Q: The target is a FIMAH domain-containing protein from Bacillaceae.

Target sequence: MKVLVEDFEEAGEFTSDNAAHSLNMHLTAVERFENQEAAEKVINHMNSFKLLLDQQKDNELISENAYETLQSASDILIDQWE

Starting nanobody: DVQLQASGGGSVQAGGSLRLSCVASQNISNFLTLGWYRQVPGSQRERVALIPGRNINYAGSVEGRFTISRDNAKNSIYLQMNNLKPEDSAVYYCRAGSLREYWGQGTQVTVSS

Computed backbone of the complex, before any changes:
């Protein structure tokens, strides 16, 4: 997930560095829960991440391409932990 | 596990062309990013061309000369390299990513002046 955010940041698909950084901070917390095998916390924090993506899209901080791709990646991760 | 096998490298003279191929062991439509990187010994691996989502992004040094493409039916990613220069000499690695990233073993490109 963080590599995807970095790929989109490098490609100029965020309007500010803070937008990409906020996503990566969220994903750092998710990684800790993954390492703990805490499936419910992984899913709950990924649902919060999806809401943050919605907020960034609504505020024009993220491209439609990055938004759709990161939303798809979030669904894949949630499915792996359900 | 995902395996990526890169091929198509070789030696060419400056101004020449090569087409690199990368075959995946799984359906590449499942990946969210596809790309090519290159590395000169003693340097960090650098991005050449990337397909993050649906967009295509090139390093400035190769824009207009290189074209990345994909063929989902053949599980393959391609890099068409035209008007090659000696500074393009490197090992070229394909990359595929979803939640994790996977790398090919690399293919050598050597451009003689």

A: All structures and outcomes here come from computed predictions, not from measurements.

Q: Numbering each chain sequentially, the first design puts leucine in place of the binder's Gly97, a CDR3 residue with no stable target contact. What happens?

A: It is expected to enhance affinity and becomes the baseline. Leu97 rests against target Val3 and Leu4, probably burying hydrophobic surface that glycine leaves open. Binder Thr33 gains packing against target Asp7, while binder Leu99 loses target Ala73.

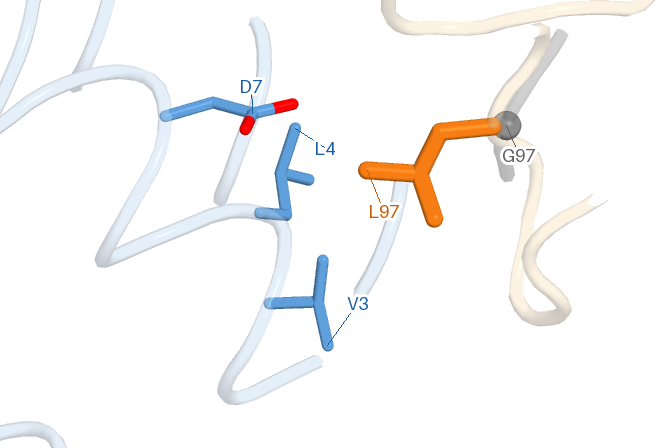
Leucine in place of Gly97 beside target Val3, Leu4 and Asp7, with the old residue gray, the new orange and the target blue. Only one of the repeated predictions is pictured each time, with dashes for its possible hydrogen bonds; the discussion ignores those that don't recur across predictions.

Q: What about histidine in place of Leu32, isoleucine in place of Thr33 and phenylalanine in place of Leu97?

A: In CDR1, Leu32 touches target Leu4, Thr69 and Ala73, and Thr33 hydrogen-bonds to target Asp7; Leu97 covers target Val3 and Leu4. The design ranks far lower. No reliable pose emerges, and the combination hides which mutation is responsible.

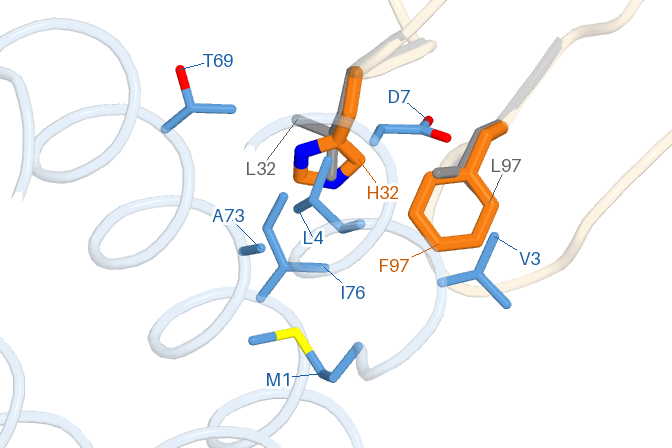
Histidine at 32 and phenylalanine at 97, overlaid on the earlier pose near target Val3, Leu4 and Ala73.

Q: And glutamine in place of Asn55, in CDR2?

A: Asn55 hydrogen-bonds to target Glu13 and lies against target Asn65. Predicted affinity is far lower. The binder has no dependable placement; perhaps the longer amide fits poorly here.

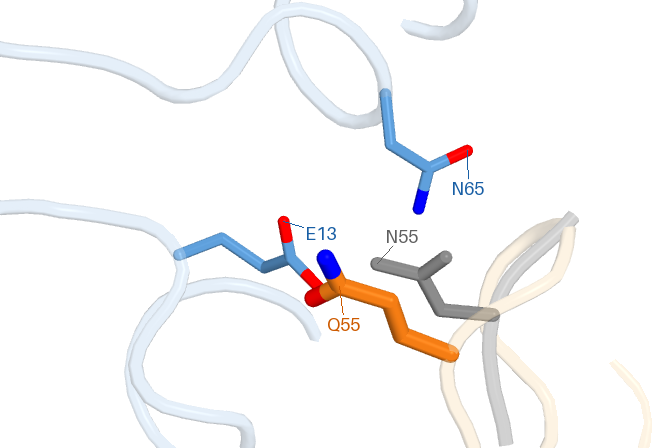
Glutamine in place of Asn55, with target Glu13 and Asn65.

Q: How does glycine in place of Leu32 fare?

A: Leu32 spans target Leu4, Thr69 and Ala73. Replacing it is predicted to be severely damaging. The pose becomes uncertain, plausibly because nothing covers that largely nonpolar helical patch.

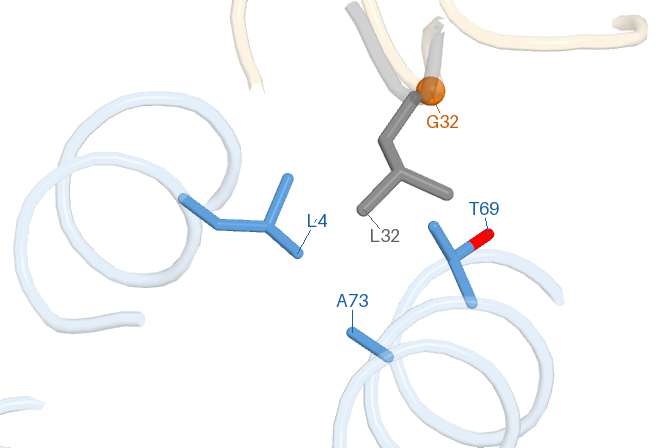
Glycine in place of Leu32, overlaid on the earlier pose near target Leu4, Thr69 and Ala73.

Q: What does asparagine in place of Arg95 do?

A: This CDR3 arginine forms a salt bridge with target Asp7. The mutation is expected to reduce affinity greatly. No convincing complex results, and the lost positive charge is a likely cause.

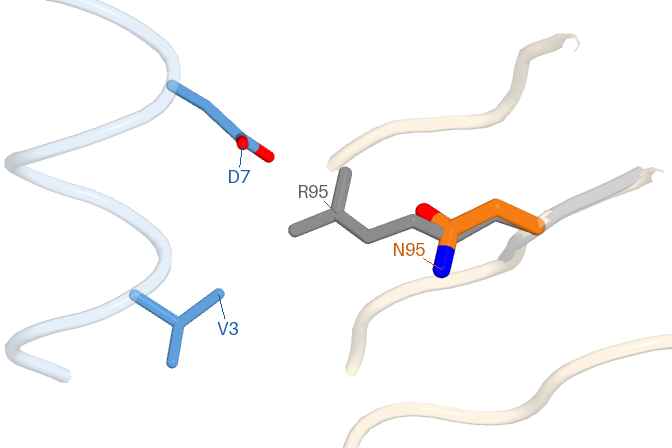
Asparagine in place of Arg95, overlaid on the earlier pose near target Val3 and Asp7.

Q: And asparagine in place of Gly53?

A: Gly53, in CDR2, only grazes target Phe8, Asn65 and Thr69. The design ranks far lower, with no trustworthy pose. The loop may need glycine's small size or backbone freedom.

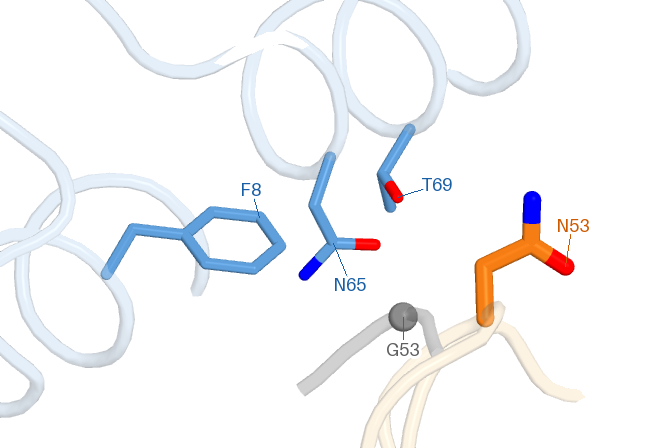
Asparagine in place of Gly53, with target Phe8, Asn65 and Thr69.

Q: What about glycine in place of Arg95, the partner of target Asp7?

A: Predicted affinity is much lower, and the binder's position is unresolved. As with asparagine, the target's acid presumably lacks its counter-charge.

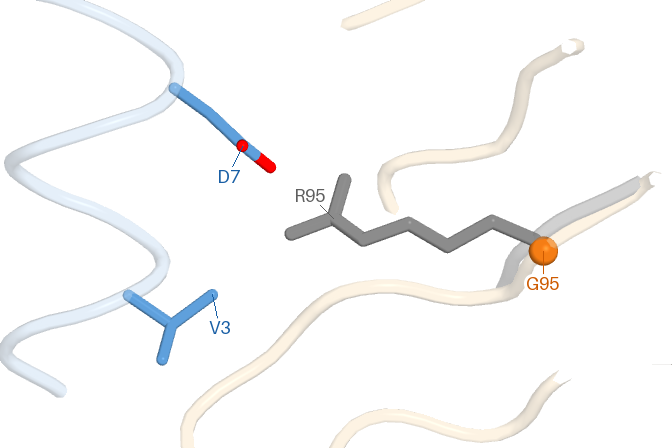
Glycine in place of Arg95, overlaid on the earlier pose near target Val3 and Asp7.

Q: How about arginine in place of Pro52?

A: This CDR2 proline contacts target Phe8, and its backbone hydrogen-bonds to target Asn65. The mutation is predicted to be highly damaging. No clear pose remains; a long, charged side chain may be ill-suited beside the aromatic ring.

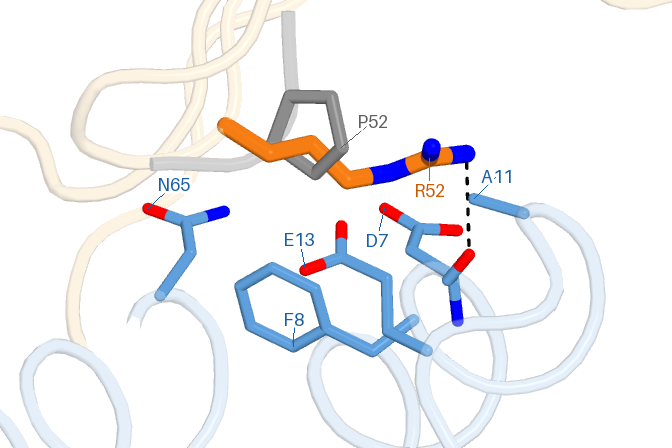
Arginine in place of Pro52, with target Asp7, Phe8, Ala11 and Asn65.

Q: And tyrosine in place of Thr33?

A: Thr33 both touches and hydrogen-bonds to target Asp7. The design ranks far below the baseline and docks unreliably, possibly because the ring needs more room than threonine leaves.

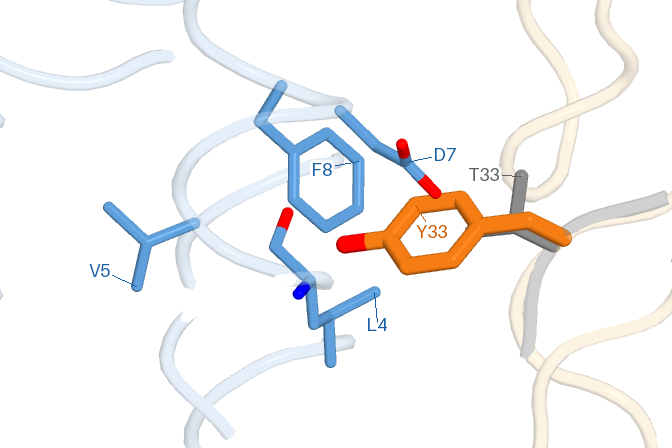
Tyrosine in place of Thr33, overlaid on the earlier pose near target Leu4, Asp7 and Phe8.

Q: What of lysine in place of Leu32, serine in place of Arg54 and phenylalanine in place of Leu99?

A: Leu32 covers the patch around target Leu4. Arg54, in CDR2, pairs with target Glu68 and makes a backbone hydrogen bond to target Asn65. Leu99, in CDR3, touches target Met1, Ile76 and Leu77. Predicted affinity is far lower, without a credible pose. A buried charge, a lost salt bridge or crowding could each contribute.

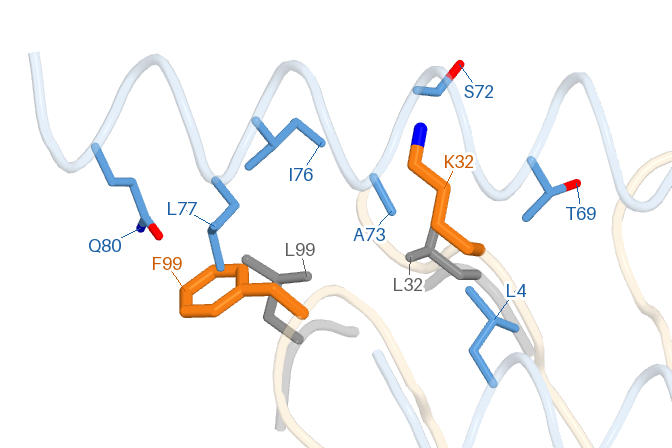
Lysine at 32 and phenylalanine at 99, with target Leu4, Thr69, Ile76 and Leu77.

Q: And phenylalanine in place of Leu97 on its own?

A: Leu97 sits on target Val3 and Leu4. This mutation alone is expected to reduce affinity sharply, leaving the pose in doubt. Hydrophobicity seems insufficient here without a fitting shape.

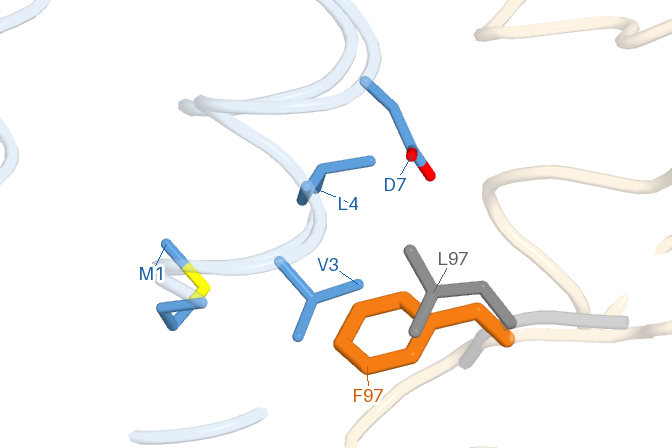
Phenylalanine in place of Leu97, with target Met1, Val3, Leu4 and Asp7.

Q: What about isoleucine in place of Pro52, which meets target Phe8 and Asn65?

A: It ranks higher and joins Leu97 in the baseline. Ile52 keeps both contacts and also reaches target Asp7 and Ala11, so the branched nonpolar chain probably fills the space better. Binder Leu32 loses target Ala73, and binder Thr33 loses its packing against target Asp7.

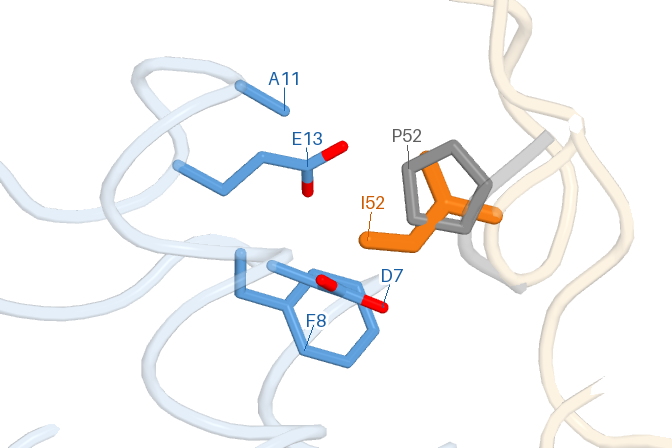
Isoleucine in place of Pro52, with target Asp7, Phe8, Ala11 and Glu13.

Q: And glutamine in place of Leu97, over target Val3 and Leu4?

A: Predicted affinity is much lower. Gln97 keeps only Val3, and binder Thr33 loses its hydrogen bond to target Asp7, although binder Leu32 and Leu99 regain target Ala73. A polar amide is probably a poor cover for this hydrophobic spot.

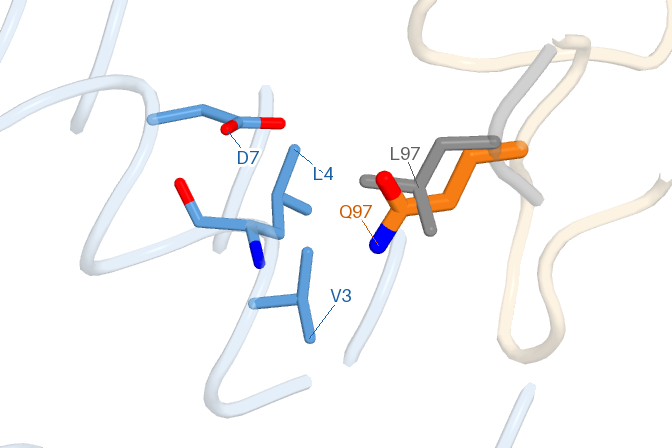
Glutamine in place of Leu97, with target Val3, Leu4 and Asp7.

Q: How does lysine in place of Arg95 compare?

A: Arg95 pairs with target Asp7. Lysine is predicted to be tolerated, ranking about level, and the baseline keeps arginine. The salt bridge survives, though binder Leu50 loses contact with Asp7, suggesting that charge is the main requirement.

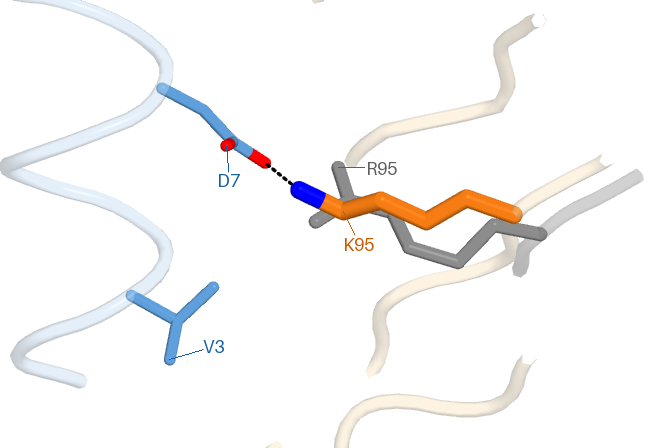
Lysine in place of Arg95, with target Val3 and Asp7.

Q: What about phenylalanine in place of Leu32, asparagine in place of Leu50 and isoleucine in place of Tyr58?

A: Leu32 now touches only target Leu4. In CDR2, Leu50 touches target Asp7, and Tyr58 has no lasting contact. The combination is predicted to be strongly advantageous, and all three mutations enter the baseline. Phe32 reaches target Leu4, Thr69, Ala73 and Ile76, while Asn50 and Ile58 make no persistent contact. Binder Arg47 loses its salt bridge to target Glu10, and binder Asn57 leaves target Ala11. The ring's broader coverage is a plausible explanation, but no design separates the three.

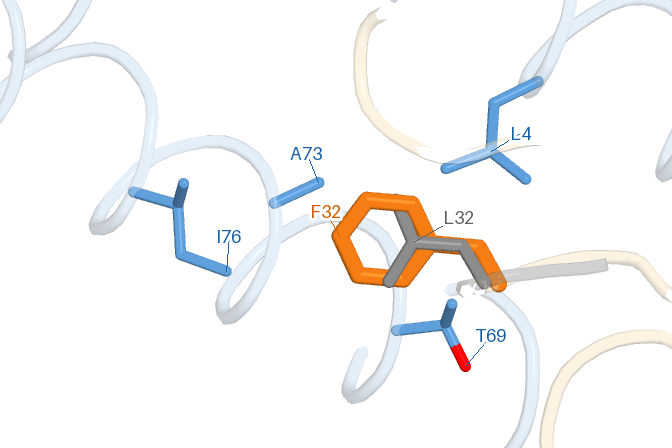
Phenylalanine in place of Leu32, with target Leu4, Thr69, Ala73 and Ile76.

Q: And proline in place of both Thr33 and Arg95, with isoleucine in place of Leu97?

A: The first two engage target Asp7, and Leu97 covers target Val3 and Leu4. The design ranks far lower. The binder sits differently: neither proline holds a contact, and Ile97 meets target Ala73 and Ile76, with a backbone hydrogen bond to target Gln80. Losing both links to Asp7 may drive the shift, though the mutations' effects are entangled.

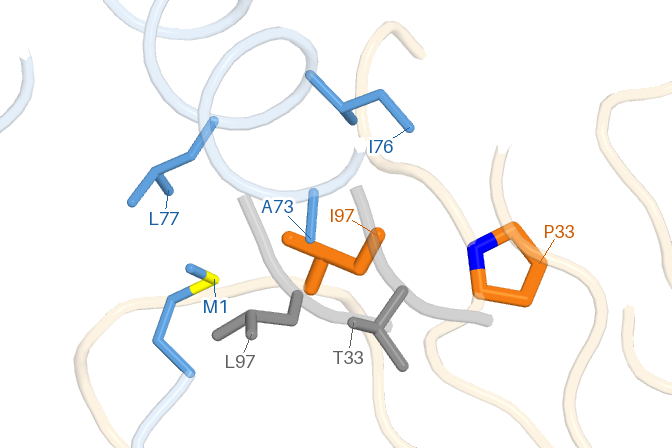
Isoleucine at 97 and proline at 33, with the old binder overlaid on the new pose near target Met1, Ala73, Ile76 and Leu77.

Q: What does leucine in place of Asn55 do?

A: Asn55 engages target Glu13 and Asn65. The mutation is expected to reduce affinity. Leu55 still touches Asn65 but cannot hydrogen-bond to Glu13, which likely accounts for the cost. The contacts do not explain why glutamine's penalty, on an earlier baseline, is larger.

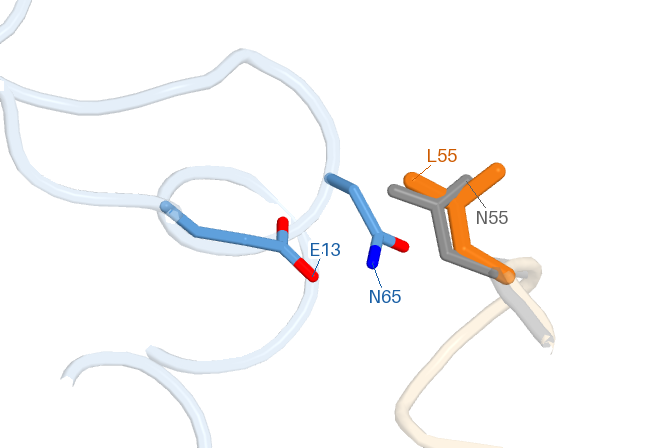
Leucine in place of Asn55, with target Glu13 and Asn65.

Q: And glutamine in place of Phe32?

A: Phe32 covers target Leu4, Thr69, Ala73 and Ile76. Predicted affinity is far lower. Gln32 keeps all but Ile76, suggesting that nonpolar character matters as well as reach.

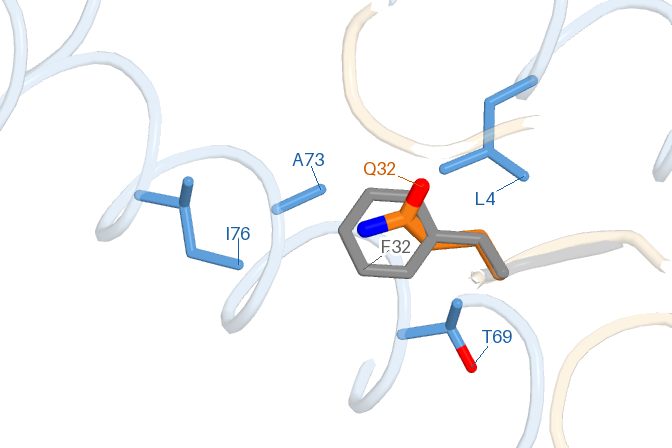
Glutamine in place of Phe32, with target Leu4, Thr69, Ala73 and Ile76.

Q: Which design is best overall?

A: The one carrying Phe32, Asn50, Ile52, Ile58 and Leu97, which ranks far higher than the start and has a confidently predicted interface.

Its sequence: DVQLQASGGGSVQAGGSLRLSCVASQNISNFFTLGWYRQVPGSQRERVANIIGRNINIAGSVEGRFTISRDNAKNSIYLQMNNLKPEDSAVYYCRALSLREYWGQGTQVTVSS

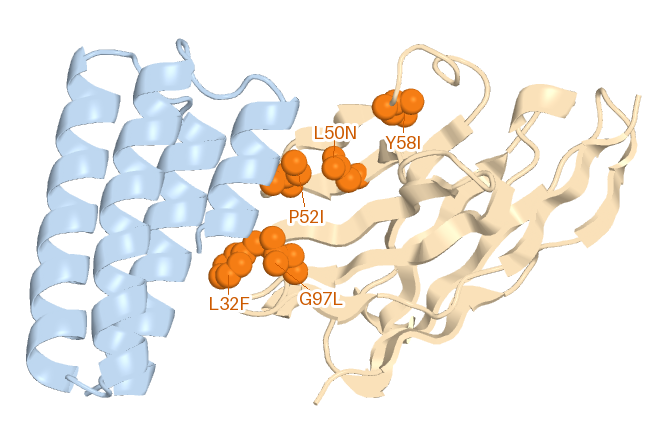
The whole final complex, with the target pale blue, the binder pale orange and side chains that differ from the start as orange spheres.

Q: What does this target want from a binder?

A: The predictions favor well-fitted nonpolar side chains over its helices. That means a large hydrophobic residue at binder position 32 for target Leu4, Thr69, Ala73 and Ile76, leucine at 97 for target Val3 and Leu4, and isoleucine at 52 beside target Phe8. Binder Leu99 covers target Met1, Ile76 and Leu77, though it is never varied alone.

Among polar contacts, they favor arginine or lysine at 95 and the small hydroxyl-bearing Thr33 for target Asp7, plus asparagine at 55 for target Glu13. Binder Arg54 pairs with target Glu68, its separate value untested, and the backbone at 52 and 54 hydrogen-bonds to target Asn65.

They disfavor glycine or glutamine at 32, tyrosine at 33, arginine at 52, asparagine at 53, glutamine or leucine at 55, losing the charge at 95, and an aromatic or polar side chain at 97.